User: The target is a DUF7768 domain-containing protein from Eubacteriales.

Target sequence: MAMTYVCSPLSASTRAEMMANAARAGYYMSKAEQEFGDRAVAPHAVLPYILDDTIPEERALAMEFGMKLLSMSTRVVVFGSQISSGMDQEIRAAQNLGIPVFYRAGLQESLKCTEVVT

Starting minibinder: GMSAEERRQVMIRKLQKKAVKVEARMREVVGEKYDYARTGSGKYTPEDLDNEYQQLQPYLAALREMIAALRQ

The two are predicted to dock like this:
């Protein structure tokens, strides 16, 4: 099935900013679905709330399933002008797999983070 | 060790567990807004509750899409 992989910032110096990035990624999924008509996924939008990056096994799961979903995708859509090292790795992986990469403008506003998602 | 299929099922279970918690919180938010309208008070204002609900909707969608993608 056709699917869009959303690539956008996640990592930040605070957990509050990381959660704001995760919430933004959810909105980017909606925008990508509107533009391309396919279902969208954003593994980085969900993984910080269910996996602990400081535990090697959980970090390995995040990498495994992020890459799995990327490899299944018809396209990657990159939101925002700041390209983190993680985003760069995803873009390079898509290029190596022959998956087209699209670039779109990011949100200007910081999204507020709530504790309920923790 | 775990097989690829077993790791996939572990990930699906983690996503499903979080989706249940998010769904429950969204129902609580609706209830808290109703209680605030009735009593004029609450831990969170209606604006805070609306903002929380708006953040939870795309997050729940992201969880559900990842679950669906992993099952195909």
């Amino acid at each position: 099935m056709a699917m869009t992989y959303v690539c956008s910032p996640l990592s930040a110096s605070t957990r509050a900013e990381m959660m704001a990035n995760a919430a933004r990624a959810g909105y980017y999924m909606s925008k990508a679905e509107q533009e391309f008509g396919d279902r969208a996924v954003a593994p980085h939008a969900v993984l910080p709330y269910i996996l602990d990056d400081t535990i090697p096994e959980e970090r390995a799961l995040a990498m495994e399933f992020g890459m799995k979903l990327l490899s299944m995708s018809t396209r990657v859509v990159v939101f925002g002008s700041q390209i983190s090292s993680g985003m760069d790795q995803e873009i390079r992986a898509a290029q190596n797999l022959g998956i087209p990469v699209f670039y779109r403008a990011g949100l200007q506003e910081s999204l507020k983070c709530t504790e309920v998602v923790t | 060790g775990m097989s690829a299929e077993e790791r996939r099922q572990v990930m699906i279970r983690k996503l499903q567990k979080k989706a249940v918690k998010v769904e429950a919180r969204m129902r609580e938010v609706v209830g808290e807004k109703y209680d605030y309208a009735r009593t004029g008070s609450g831990k969170y204002t209606p604006e805070d509750l609306d903002n929380e609900y708006q953040q939870l909707q795309p997050y729940l969608a992201a969880l559900r899409e990842m679950i669906a993608a992993l099952r195909q």

Expert: However plausible they seem, the structures and binding effects described here are all predictions, not measurements.

User: What does the binder edit Leu70→Ala do?

Expert: Leu70, on the binder's second helix, rests against the target's Phe65 and Leu69. Predicted affinity is lower with alanine, so the start remains the working design. No reliable pose emerges, probably because a methyl group cannot cover that hydrophobic patch.

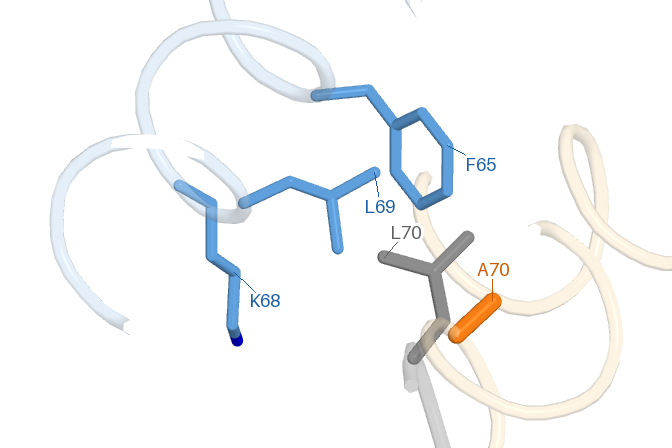
Leu70→Ala beside target Phe65, Lys68 and Leu69, with the old side chain gray, the new one orange and target residues blue. These views use one predicted model apiece and draw its polar contacts as dashes; the text follows the consensus of the predictions, so the two can differ.

User: And Ala69→Ser, next door?

Expert: Ala69 grazes the target's Met3, Val41, Leu69 and Met72. Serine brings a large predicted loss and leaves the binder's placement uncertain. Its hydroxyl may be costly to bury among nonpolar side chains.

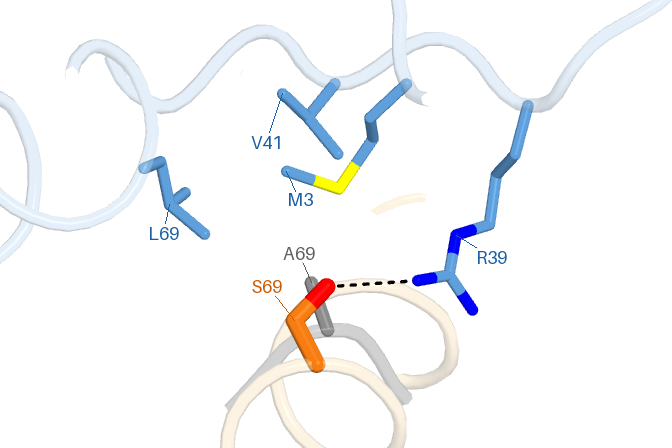
Ala69→Ser near target Met3, Val41 and Leu69.

User: What about Ala62→Val?

Expert: Ala62, on the same helix, sits against the target's Met29. The variant is predicted to bind much more weakly. Its pose is unresolved, but branched valine may crowd the site, and it suits helices less well than alanine.

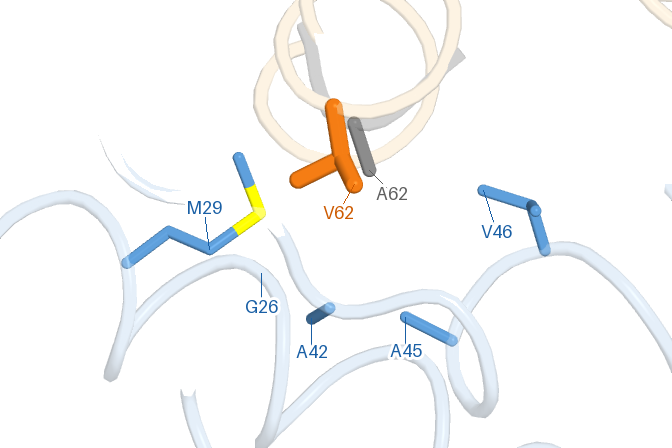
Ala62→Val laid onto the earlier design's pose, near target Gly26, Met29 and Val46.

User: How does Ala62→Phe compare?

Expert: This replaces the same contact with target Met29, and is inferior to the working design by the score. There is no dependable pose. Crowding is again plausible, though size alone cannot explain why the ring costs less than valine.

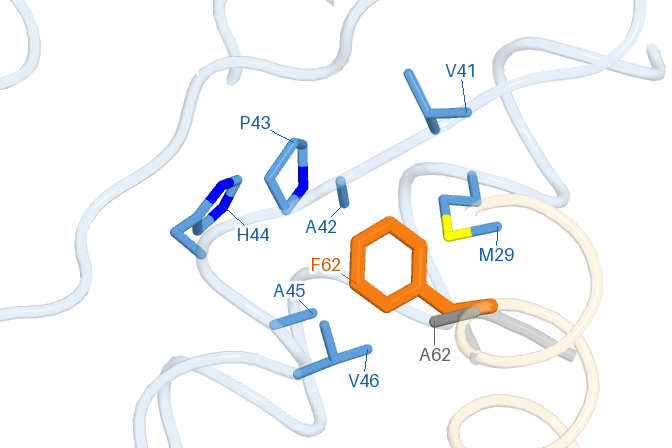
Ala62→Phe overlaid on the earlier pose, near target Met29, Pro43 and Val46.

User: What happens with Glu65→Asn?

Expert: Glu65, on the second helix, touches the target's Met29 and forms a salt bridge with its Arg39, but lies near its negatively charged Glu33. Predicted affinity is much higher with asparagine, which enters the working design. Asn65 still touches Met29 and Arg39, and hydrogen-bonds to Glu33 and the backbone of target Ala40. Binder Ala68 also comes against Arg39. Exchanging charge repulsion for hydrogen bonds likely outweighs the lost salt bridge.

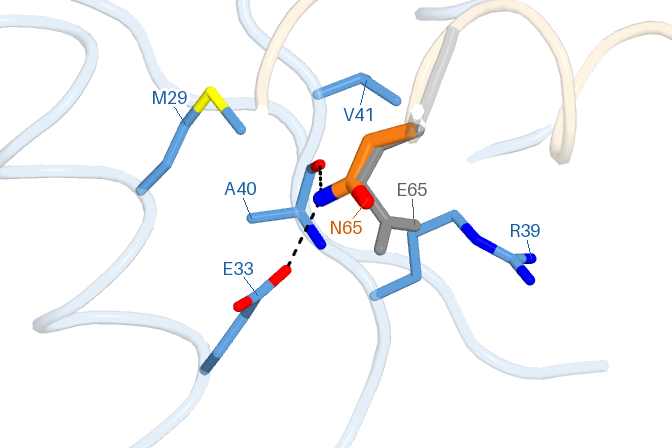
Glu65→Asn among target Met29, Glu33, Arg39 and Ala40.

User: On the first helix, what does Lys18→Leu do?

Expert: In the working design, Lys18 leans on the target's Ile50. With leucine, the design is far less likely to bind, by the model, and has no clear placement. The position may need a long side chain with a charged tip, despite its hydrophobic neighbour.

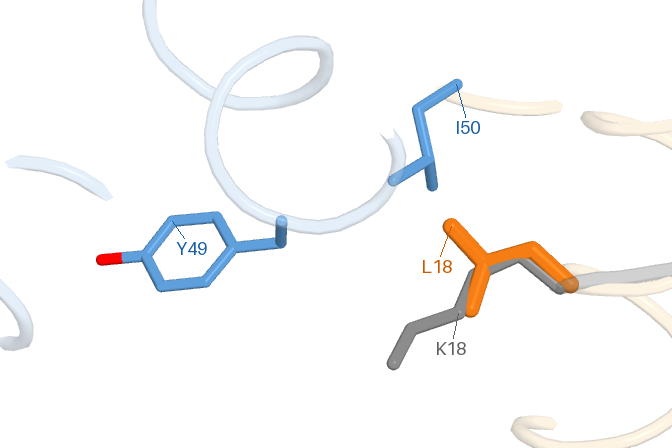
Lys18→Leu set onto the earlier pose, beside target Tyr49 and Ile50.

User: What about Leu70→Phe?

Expert: Leu70 now contacts the target's Phe65, Lys68 and Leu69. This step is a predicted loss. The ring keeps Phe65 and Leu69 but loses Lys68. Since alanine also falls short, leucine's particular size and shape seem to matter.

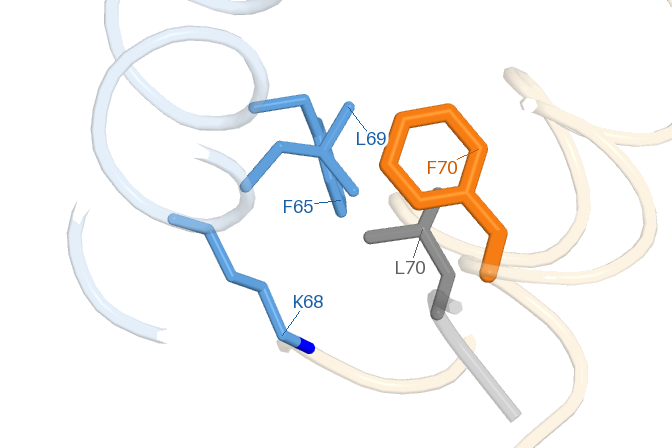
Leu70→Phe with target Phe65, Lys68 and Leu69.

User: And Ala69→Trp?

Expert: Ala69 now nestles against the target's Met3. Predicted affinity is far lower with tryptophan, and no trustworthy complex forms in the model. The double ring probably has too little room.

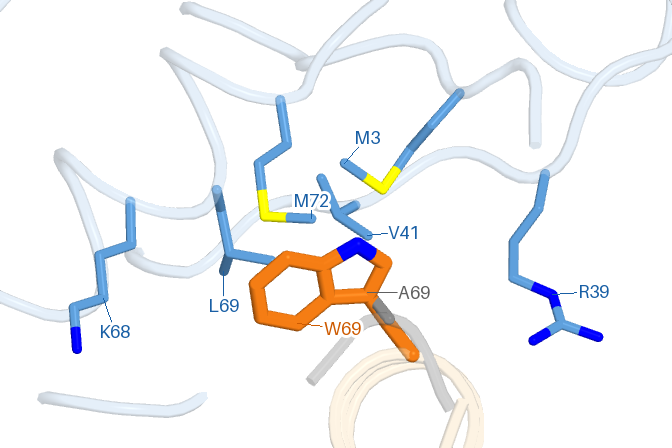
Ala69→Trp near target Met3, Leu69 and Met72.

User: How does Pro58→Tyr fare?

Expert: Pro58, in the second helix, lies against the target's Gly26. Predicted affinity is about the same, so proline stays. Tyrosine reaches target Tyr27 as well as Gly26, but the extra contact apparently adds little.

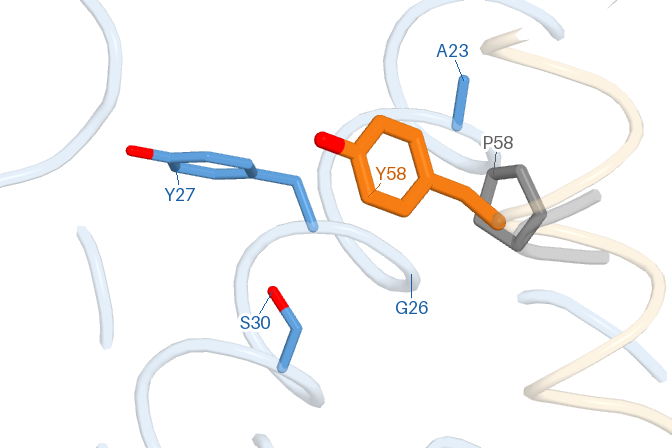
Pro58→Tyr beside target Gly26 and Tyr27.

User: What about its neighbour, with Tyr59→Glu?

Expert: Tyr59 touches the target's Val46 and Tyr49. The variant is roughly level by the score and is not kept. Glutamate only brushes Tyr49, suggesting that the binder's aromatic packing here is dispensable.

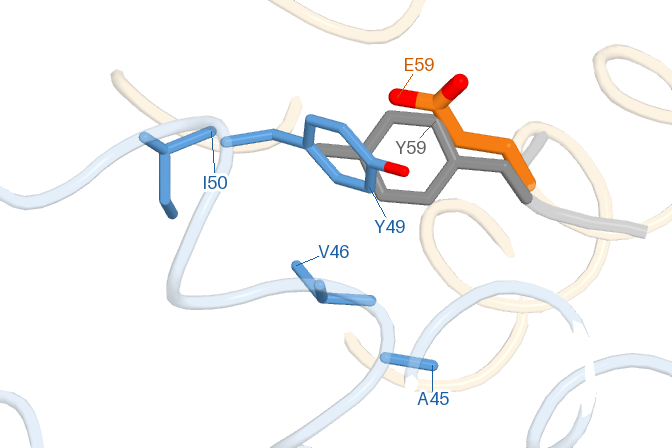
Tyr59→Glu near target Val46 and Tyr49.

User: What does Lys18→Arg do?

Expert: Lys18 rests on the target's Ile50. Predicted binding hardly changes, and lysine remains. Arginine keeps that contact, while binder Pro58 picks up target Ala23. Set beside leucine, this fits a preference for a long, positively charged side chain.

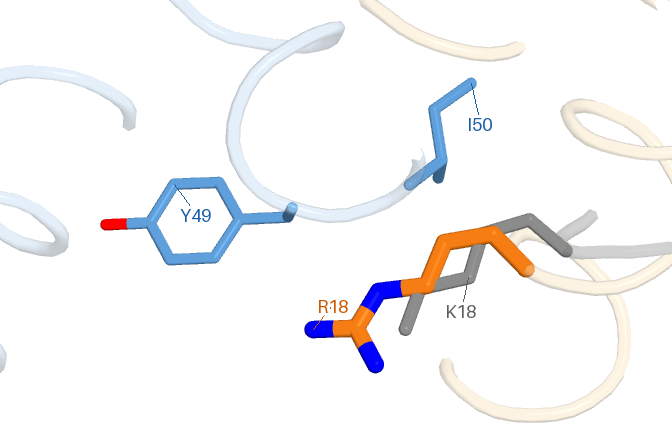
Lys18→Arg beside target Tyr49 and Ile50.

User: And Arg8→Lys?

Expert: Arg8, on the first helix, lies along the target's Phe65. There is no clear predicted gain or loss, so arginine stays. Lysine also meets Phe65, and binder Pro58 again gains target Ala23. Either long side chain seems able to cover the ring.

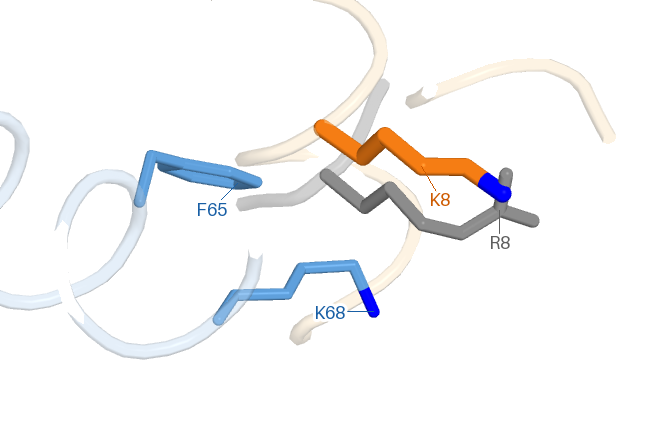
Arg8→Lys near target Phe65 and Lys68.

User: What happens with Ala62→Tyr?

Expert: Alanine's contact is still the target's Met29. Tyrosine is far inferior by the score, with no settled pose. Together with valine and phenylalanine, it suggests that the helix approaches the target too closely here for a larger residue.

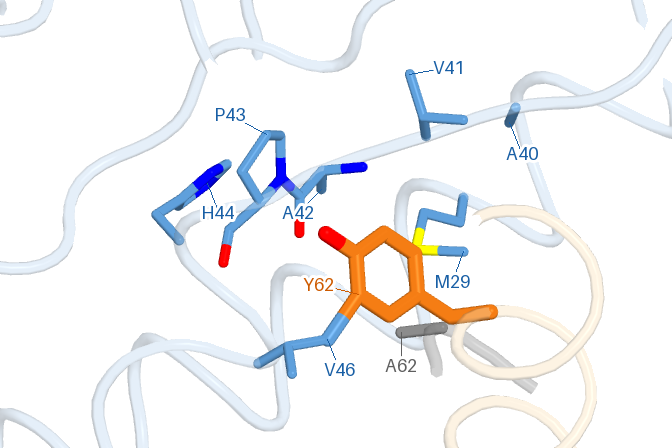
Ala62→Tyr among target Met29, Val41 and Pro43.

User: How about Asn65→Trp?

Expert: Asn65 touches the target's Met29 and Arg39 and hydrogen-bonds to its Glu33 and Ala40 backbone. The tryptophan variant is predicted to bind far more weakly and cannot be placed reliably. A bulky ring presumably cannot reproduce the small amide's hydrogen bonds.

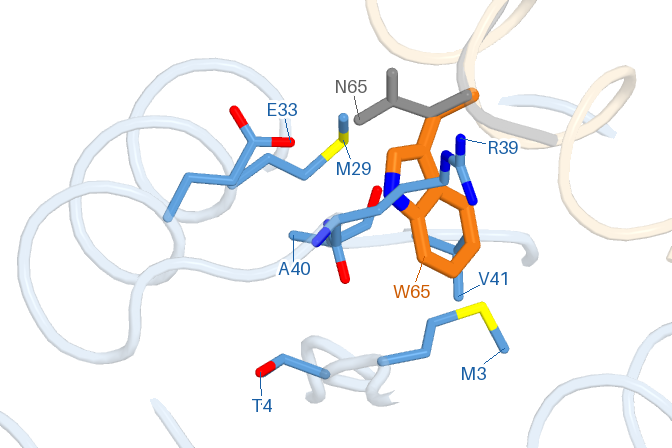
Asn65→Trp laid onto the earlier pose, near target Met29, Glu33, Arg39 and Ala40.

User: And Ala69→Gln?

Expert: This replaces the methyl group facing the target's Met3. The predicted loss is large, and the binding geometry is uncertain. Even a flexible side chain appears too big for this spot.

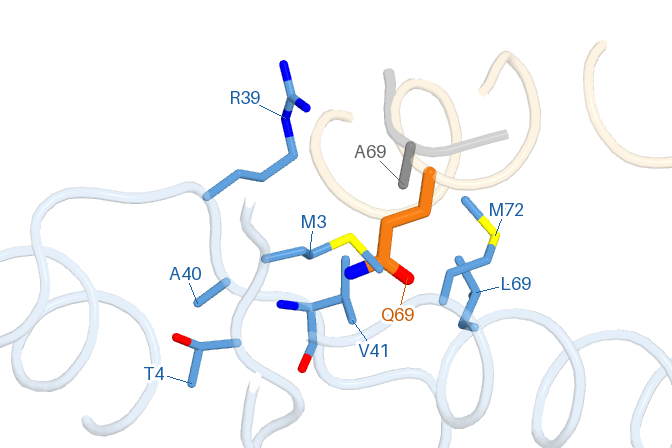
Ala69→Gln overlaid on the earlier pose, near target Met3, Val41 and Met72.

User: What does Ala68→Asp do?

Expert: Ala68, on the second helix, touches the target's Arg39. Predicted affinity is essentially unchanged, so alanine is retained. Aspartate keeps the contact and adds a salt bridge with Arg39, whose benefit may be offset by the cost of taking water away from both charges.

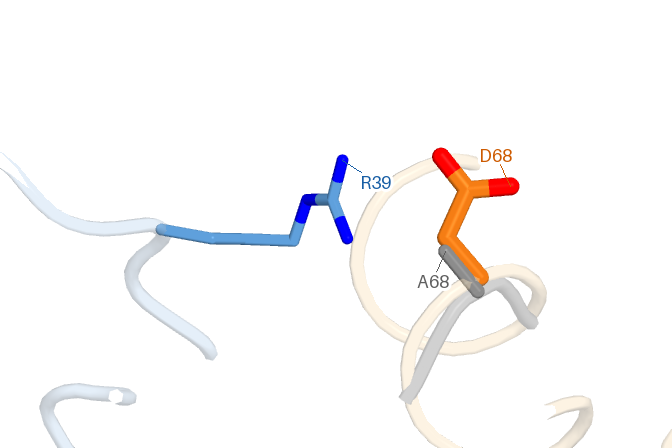
Ala68→Asp beside target Arg39.

User: And one position along, Ala69→Asp?

Expert: Ala69 still sits against the target's Met3. By the model, the aspartate variant is much less likely to bind, and it lacks a convincing pose. Burying a charge probably hurts, although the losses with serine, tryptophan and glutamine point to limited space as a shared cause.

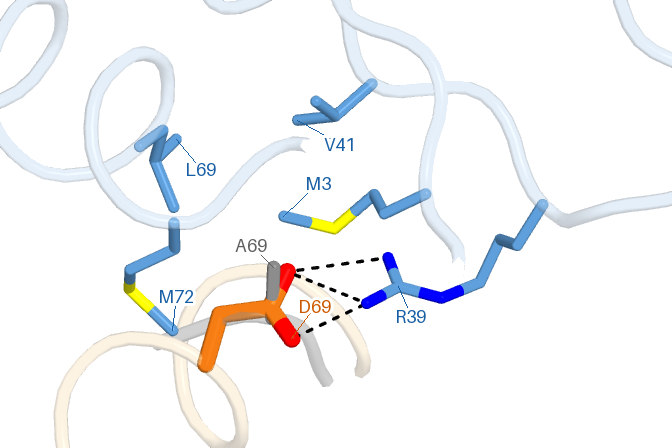
Ala69→Asp among target Met3, Arg39, Val41 and Leu69.

User: How does Tyr59→Arg fare?

Expert: Tyr59 lies against the target's Val46 and Tyr49. The arginine variant is predicted to bind more tightly and becomes the working design. Arg59 gives up Val46 but both touches and hydrogen-bonds to Tyr49, which binder Lys18 now reaches too. Binder Met11 loses target Leu51, and binder Met66 loses target Val46. Since glutamate made little difference, the gain likely comes from engaging Tyr49 and not simply from removing the ring.

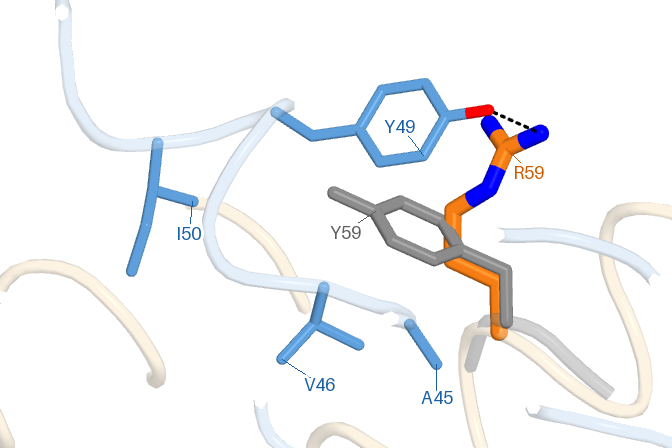
Tyr59→Arg near target Val46, Tyr49 and Ile50.

User: What about Pro58→Asn?

Expert: Pro58 now contacts the target's Gly26 and Tyr27. This step gives a predicted gain and is carried forward. Asn58 keeps only Gly26, and binder Gln54 loses its backbone hydrogen bond to Tyr27. However, binder Gln55 now touches target Ala23 and hydrogen-bonds to the backbone of target Lys112, while binder Lys18 reaches target Thr118. Removing proline may relax the helix, but tyrosine did that without benefit, so the smaller polar residue may let its neighbours settle better.

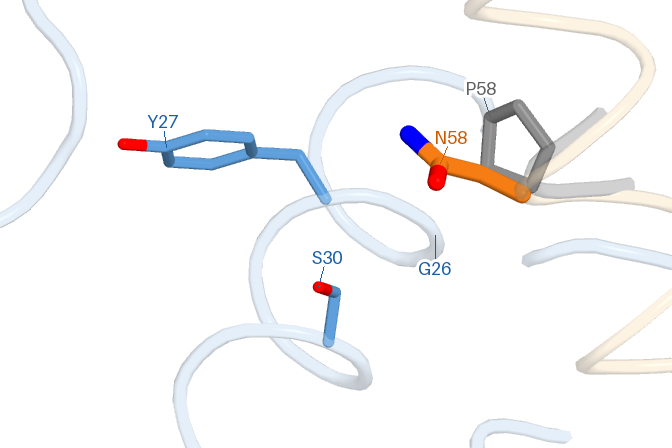
Pro58→Asn beside target Gly26, Tyr27 and Ser30.

User: Which design comes out best, and what does this target want?

Expert: The best combines Glu65→Asn, Tyr59→Arg and Pro58→Asn, and its predicted affinity is far higher than the start's.

Final sequence: GMSAEERRQVMIRKLQKKAVKVEARMREVVGEKYDYARTGSGKYTPEDLDNEYQQLQNRLAALRNMIAALRQ

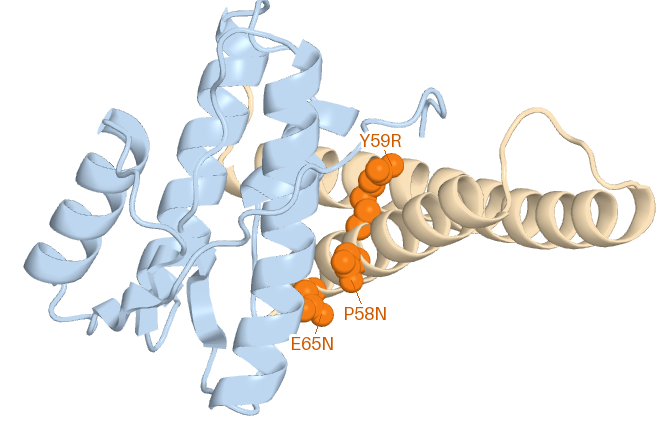
The final complex, with the target pale blue, the binder pale orange and side chains that differ from the start as orange spheres.

The predictions favor a closely fitting second helix. It carries a small neutral amide at 65 for the target's Glu33 and Ala40 backbone, arginine at 59 for its Tyr49, and asparagine at 58 over its Gly26. Alanine is preferred at 62 and 69, facing target Met29 and Met3, and leucine at 70, against target Phe65 and Leu69.

On the first helix, lysine or arginine serves at both 8 and 18. Binder Met11, Leu15, Leu63 and Met66 supply further hydrophobic contacts, and binder Arg7 pairs with target Glu64, though no edit tests these.

The predictions disfavor enlarging binder positions 62 or 69, an acid or a bulky ring at 65, leucine at 18, and alanine or phenylalanine at 70. An extra contact alone, such as the salt bridge from 68, need not raise predicted affinity.